# Designing a minibinder against a CENP-V/GFA domain-containing protein

The target was a CENP-V/GFA domain-containing protein from Tamilnaduibacter salinus.

Target sequence: MTDLKHYHLTGGCACGAVRFEIESLMRPIIGCHCETCRRTSGHYWAATRGYRKDLRLLEDRGLKWFASSDVARRGFCQECGSSLLYEEYGSPEVSISGGVIDPPTGMSLAEHIGTAEASDYYGVHDPVPRHAECRISDRWRLPPLES

Starting binder: GERAEKRRRALEELEEIERLLERAERVAEELEEREEEMEEGERERKKAFARRVIARVARFVWEYAEELGPRGDELYYRIKDIADRGRLDMGFHQ

A model of the two together, with the target as the first chain:
Amino acid sequence: MTDLKHYHLTGGCACGAVRFEIESLMRPIIGCHCETCRRTSGHYWAATRGYRKDLRLLEDRGLKWFASSDVARRGFCQECGSSLLYEEYGSPEVSISGGVIDPPTGMSLAEHIGTAEASDYYGVHDPVPRHAECRISDRWRLPPLES
Amino acid sequence: GERAEKRRRALEELEEIERLLERAERVAEELEEREEEMEEGERERKKAFARRVIARVARFVWEYAEELGPRGDELYYRIKDIADRGRLDMGFHQ
């Protein structure tokens, strides 16, 4: 049974213009099938999440942000196009693409959300839980930060 | 100085933010409990109000993160809960 765990990970975009390190309590990978996630990442977006204060940008010359809604922005590499980060305005948390984390990650995909908006070119065949709406299971929510 | 002034503005605005949040929380609870029974016009007005409050509070927390400290985290989790309970399509997907 997978739970929230403490990880120490590195990662970055395809070209090296964005690199990061994170040492944080994190949830497993969750796949989001909503239209915005699909359009910004080129497929359903498989991401983990940890605390923003624990993320350190080792190289940020390529990092650019797209305000994807009134409440969120998405970080990508302007040089190579890699989709990397998702931040909700005001949040102490940050989501990170599983695909840009240097393996071995120690992570697995644990559930799918937003499947009502999945495209017709693919199916979901793994046995993990799936939810039509974009709402993760409570067990994967990070606890609030203590001061 | 500039920091003291910004902190004062944050504290002044926080009262209105709290009032809006309390209203939006009641709306979210109502949506969670009886959305299926609401007329379409009522439902859309309530969802629109909640979305506006969420966006307003998110930007407030973002602007005043340093001045708010842990209070900002609390406000963020409250708007996240409003979005969840109201089943609002706000882009809170992760």

All structures and all shifts in binding described here came from computation, and none was checked by experiment.

## The C-terminal loop and its neighbours

The first candidate combined D84S in helix 3 with F92L in the C-terminal loop, and was predicted to be damaging. D84 had formed a salt bridge with target R141 and rested against target R135, whereas the short, neutral serine hardly reached either. Leucine still lay against target V71 and E88, as phenylalanine had. Losing the charge pair was a plausible cause, though losing the ring could also have mattered.

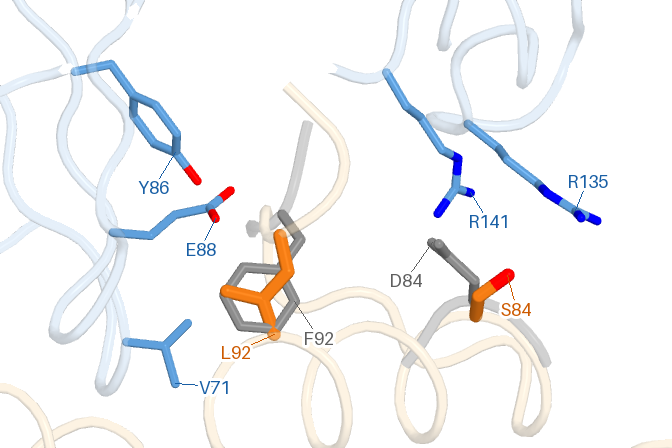
F92L and D84S near target V71, E88, R135 and R141, with old side chains gray, new ones orange and target residues blue. Here and below, any dashes link polar atoms that lie close in one sampled model; the text counts only contacts that most of the models share.

R59Q in helix 2, together with F92Y, was predicted to be advantageous. Glutamine kept the arginine's hydrogen bond to the backbone of target D70, and tyrosine kept the packing on target V71 and E88. Elsewhere, contacts were lost, including binder R87's salt bridge with target E133, so the contacts did not explain the gain. This candidate became the parent, the design on which further substitutions were made.

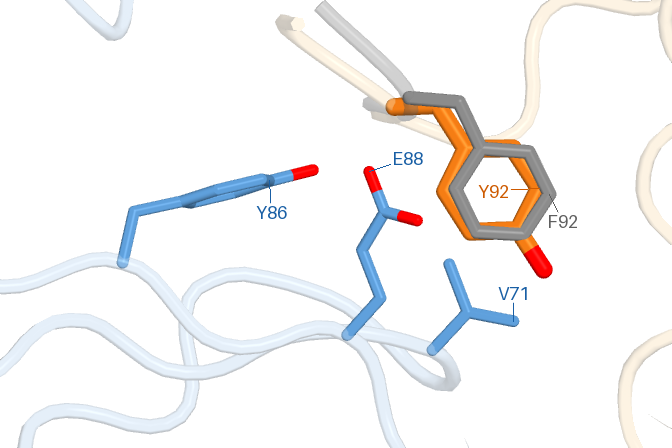
F92Y beside target V71, Y86 and E88.

Pairing Y76W in helix 3 with Q94N at the C-terminus was predicted to be damaging. Tryptophan still covered target G90, S91 and P92, but lacked the tyrosine's hydrogen bonds to target R49, E88 and S91. Binder K80 also lost its salt bridge with target E88. N94 held on to target R27 and added hydrogen bonds to target I30, W45 and S95, which apparently did not compensate.

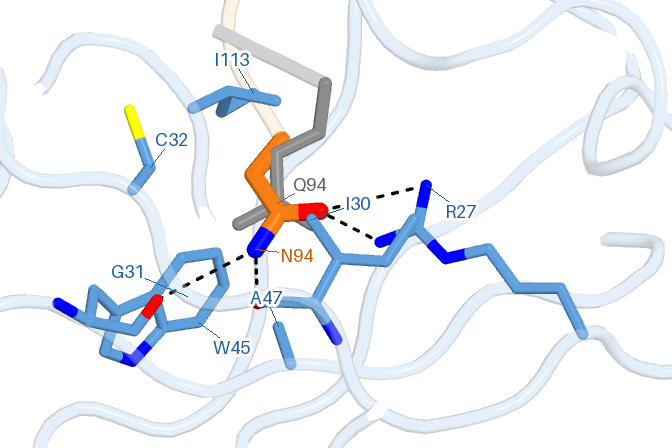
Q94N among target R27, I30, C32 and W45.

## The helices along target residues 88–93

The prediction for V61Q in helix 2 with Y77I in helix 3 was severely damaging. Glutamine touched target G90 much as valine had. Y77 had packed against target P92 and P144 and hydrogen-bonded to target E93, while the shorter, branched isoleucine made no lasting contact. Binder P70 and D73 also lost their packing, suggesting that this stretch of helix 3 had loosened.

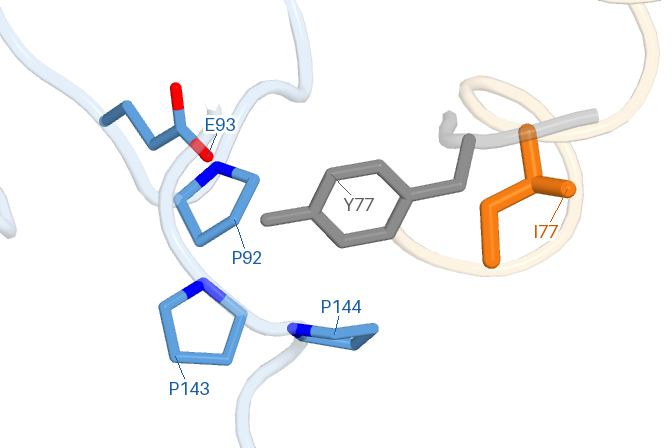
Y77I near target P92, E93 and P144.

A55G in helix 2 plus Y76V was also predicted to be severely damaging, and no reliable bound arrangement emerged. A55 had only grazed target D70 and V71, but valine could replace neither the broad ring nor the hydroxyl of Y76. Both new residues also favor helices less than the originals, which may have added to the cost.

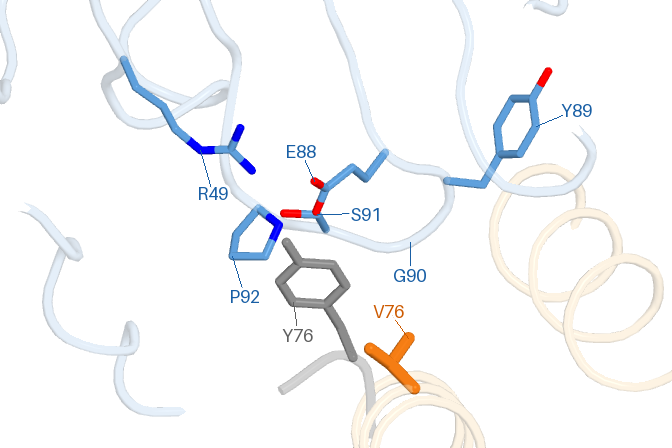
Y76V facing target R49 and residues 88–92.

On its own, Y76H was predicted to be damaging. Histidine preserved the packing along target G90, S91 and P92 and the hydrogen bond to target S91, but not the bonds to target R49 and E88. A flat ring thus seemed enough to cover this loop, while reaching the charged pair probably took tyrosine's length and hydroxyl.

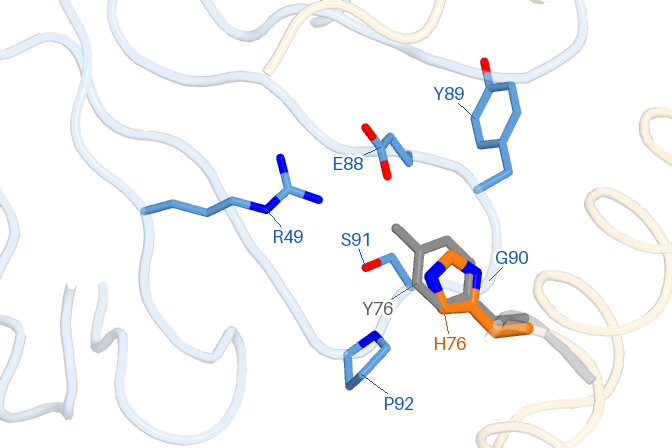
Y76H beside target R49, E88 and S91.

Combining Y76V and Y77A was predicted to be highly damaging, leaving the binder's placement uncertain. Both parental rings had rested on target P92, and aromatic faces stack well against proline. Small aliphatic side chains presumably gave up much of that surface, along with the hydrogen bonding.

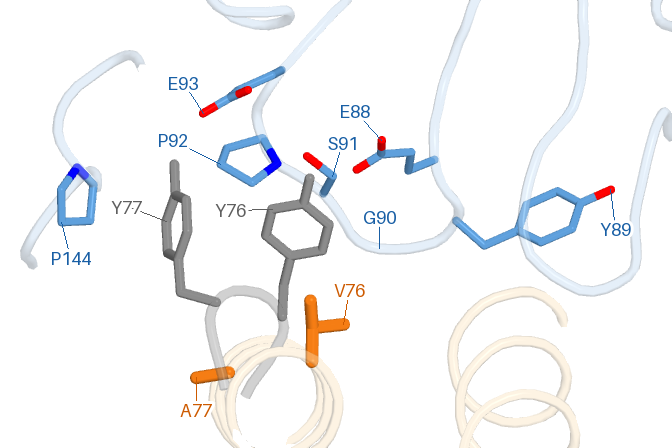
Y76V and Y77A near target E88, P92, E93 and P144.

Y76R with Y77F kept both side chains large, and was predicted to be highly damaging too. The complex could not be modelled with confidence. Arginine could in principle pair with target E88, but would bring a flexible, positive side chain close to target R49. Phenylalanine lacked the hydroxyl that had reached target E93.

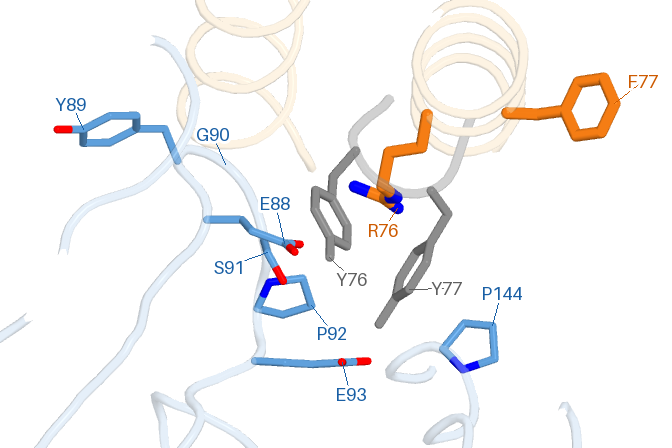
Y76R and Y77F opposite target residues 88–93 and P144.

The next candidate, Y77H with D84R, was predicted to be damaging. Histidine found no stable contact where tyrosine had spanned target P92, E93 and P144, and neighbouring binder Y76 slipped off target P92. At position 84, salt bridges with target R135 and R141 gave way to a positive charge near R135. Either the shorter ring or the charge reversal could have been responsible.

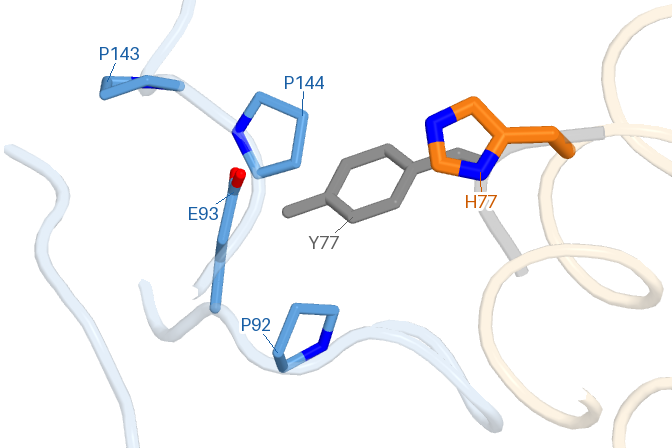
Y77H near target P92, E93 and P144.

Putting A58K in helix 2 alongside Y76H was predicted to be severely damaging, with no dependable docking. A58 had sat against target Y89. Because Y76H alone had been milder, lysine probably added a penalty, perhaps by crowding a long, charged side chain into a space suited to a methyl group.

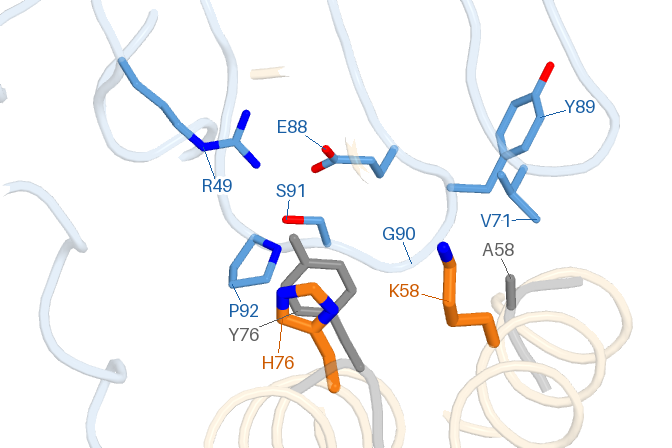
Y76H and A58K near target R49, V71 and residues 88–92.

The single substitution Y77F was predicted to be damaging. Phenylalanine stayed on target P144 but lost both the hydrogen bond to target E93 and the packing on target P92, which binder D73 also left. Since only a hydroxyl had been removed, that group appeared to help seat the ring as well as bond to the carboxylate.

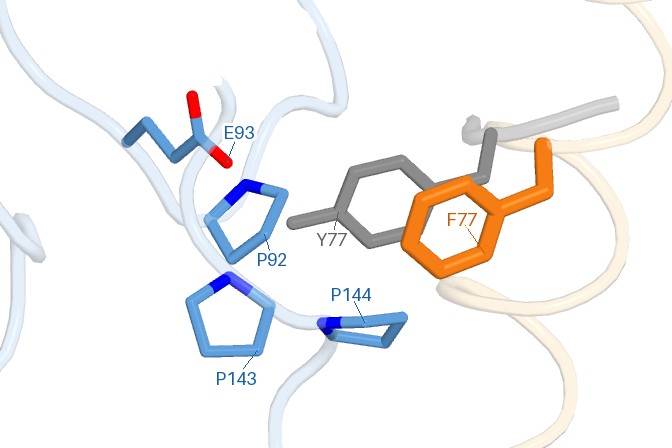
Y77F beside target P92, E93 and P144.

## Helix 2 and the surrounding contacts

W62K in helix 2 and K80R in helix 3 were together predicted to be advantageous. K62 kept the tryptophan's contact with target Y89 but left target R73. R80, like the lysine, paired with target E88 while lying near the positive target residues R49 and R141. Binder Y76 lost its bond to target S91, but binder A55, A58 and V61 gained packing on target D70, V71 and Y89, respectively. A closer fit of helix 2 may explain the gain, though neither substitution was tested alone. Both were carried into the new parent.

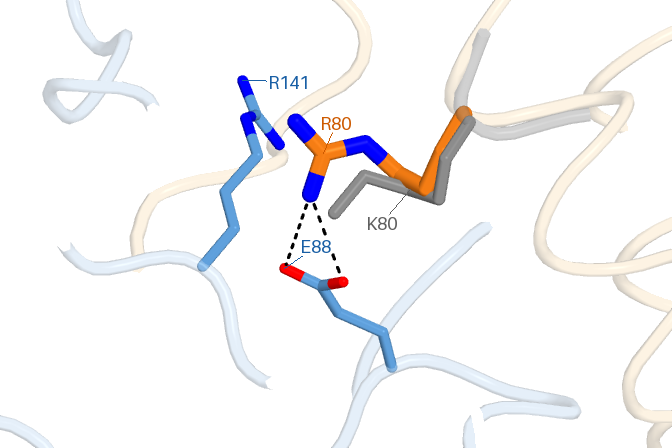
K80R with target E88 and R141.

K62Y was predicted to be tolerated, with essentially no change in binding. Tyrosine packed on target Y89 and added a hydrogen bond to target R73, but the packing just gained by binder A55, A58 and V61 disappeared. These effects may have cancelled, and the parent kept its lysine.

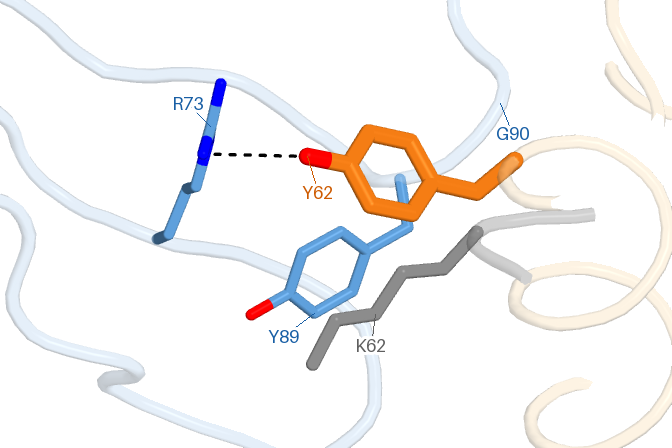
K62Y beside target R73, Y89 and G90.

For A58K with Y76R, the prediction was severely damaging, and no credible binding arrangement was found. In this parent, A58 nestled against target V71, while Y76 bonded to target E88 and covered the adjoining loop. Long, positive side chains probably suited these close-fitting sites poorly, although their separate costs remained unknown.

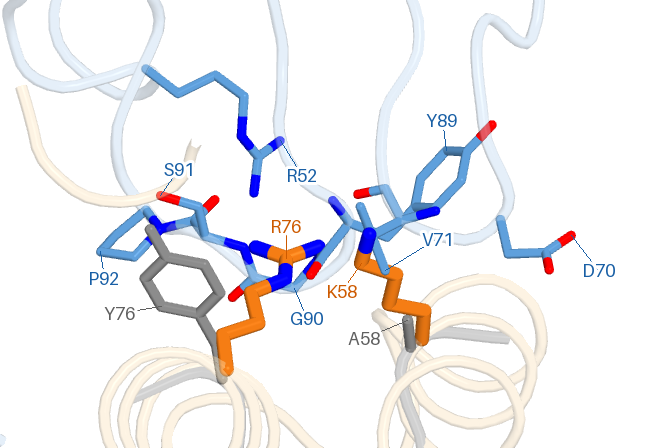
Y76R and A58K, laid onto the parent's pose, near target D70, V71 and residues 89–92.

A58N plus Y92I was likewise predicted to be highly damaging, with the binding mode unresolved. Both original residues had leaned on target V71. Asparagine would put a polar amide against that hydrophobic side chain, and isoleucine would remove the flat ring that also lay on target E88.

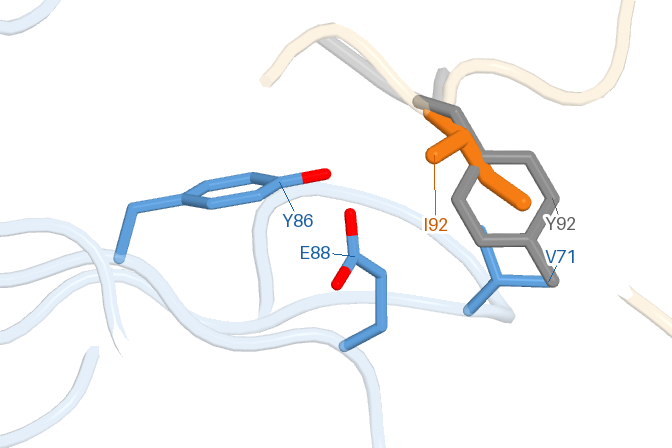
Y92I near target V71, Y86 and E88.

Taken alone, A58L was predicted to be damaging. Leucine still touched target V71, but the binder shifted. Binder Q59 lost its hydrogen bond to target D70, and binder A55 and V61 lost packing, while helix 3 picked up contacts, including a salt bridge from R80 to target E93. Even a hydrophobic replacement seemed to wedge helix 2 away, pointing to size as the constraint at position 58.

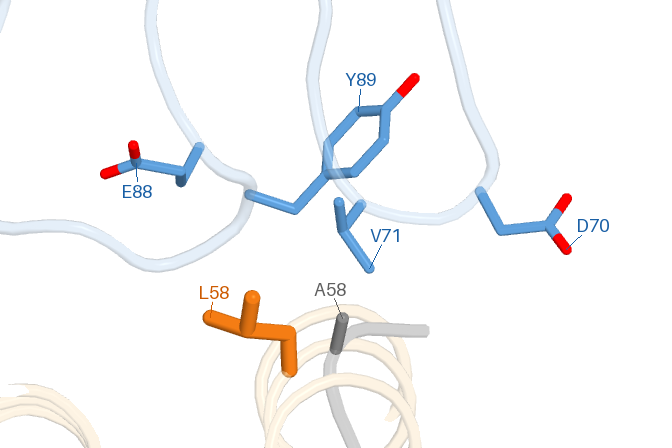
A58L among target D70, V71, E88 and Y89.

K62H with Y92F was predicted to be tolerated, leaving binding about level and the parent in place. Histidine retained the contact with target Y89, and phenylalanine those with target V71 and E88. Helix 2 again lost some packing, while binder A58 met target Y89 and binder R80 paired with target E93. The hydroxyl at position 92 therefore looked dispensable, at least in this combination.

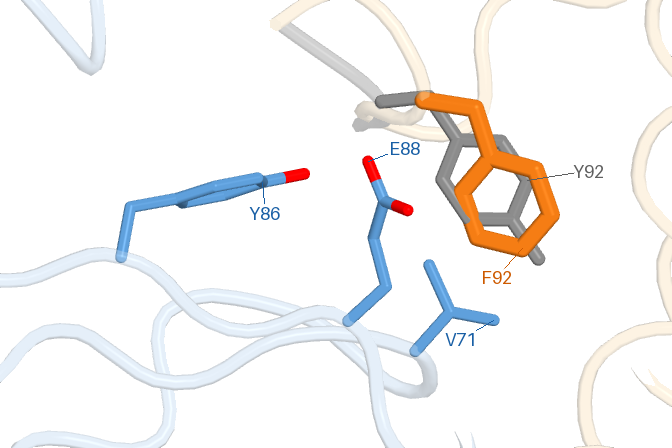
Y92F beside target V71, Y86 and E88.

V61L, in helix 2, was predicted to be advantageous and was kept. Valine had touched target Y89 and G90, whereas leucine packed only on G90, so the contacts offered no clear explanation. Leucine may have better covered the backbone that glycine leaves exposed, and it generally favors helices more than valine does.

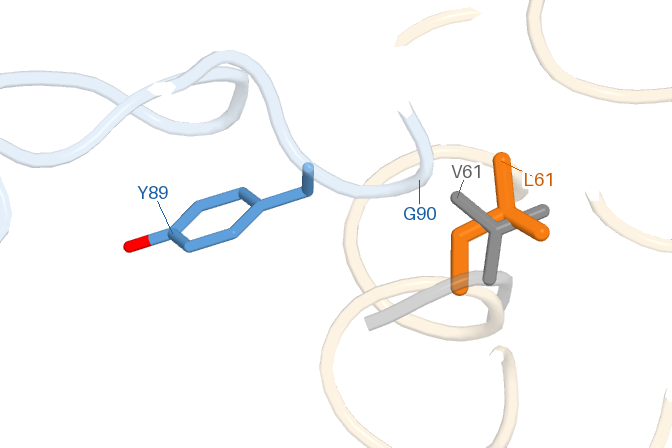
V61L next to target Y89 and G90.

## The interface as a whole

The best design carried R59Q, V61L, W62K, K80R and F92Y. It was predicted to bind far better than the starting binder, with a confidently modelled interface.

Final binder: GERAEKRRRALEELEEIERLLERAERVAEELEEREEEMEEGERERKKAFARRVIARVAQFLKEYAEELGPRGDELYYRIRDIADRGRLDMGYHQ

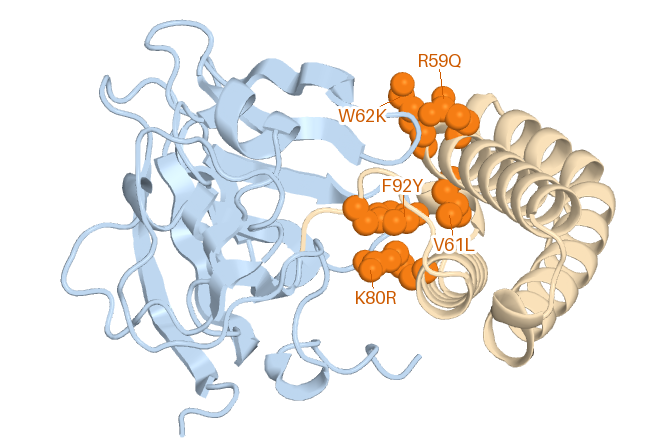
The final complex, with the target pale blue, the binder pale orange and side chains that differ from the start as orange spheres.

Above all, the predictions favored tyrosines at binder positions 76 and 77, with their rings against target P92 and its surroundings. Y76 hydrogen-bonded to target R49 and E88, and Y77 to target E93. Every candidate that replaced either one fared worse, even with another aromatic residue.

On helix 2, they favored a small alanine at 58 against target V71 and leucine at 61 over target G90. Position 62 accepted lysine, tyrosine or histidine against target Y89. With less certainty, because these substitutions came in pairs, they favored glutamine at 59 bonding to the backbone of target D70, arginine at 80 pairing with target E88, an acid at 84 facing target R135 and R141, and an aromatic ring at 92 on target V71 and E88.

The changes to avoid, by these predictions, were added bulk at 58, the loss of either helix 3 tyrosine's ring or hydroxyl, and probably a neutral or positive residue at 84 or an aliphatic one at 92.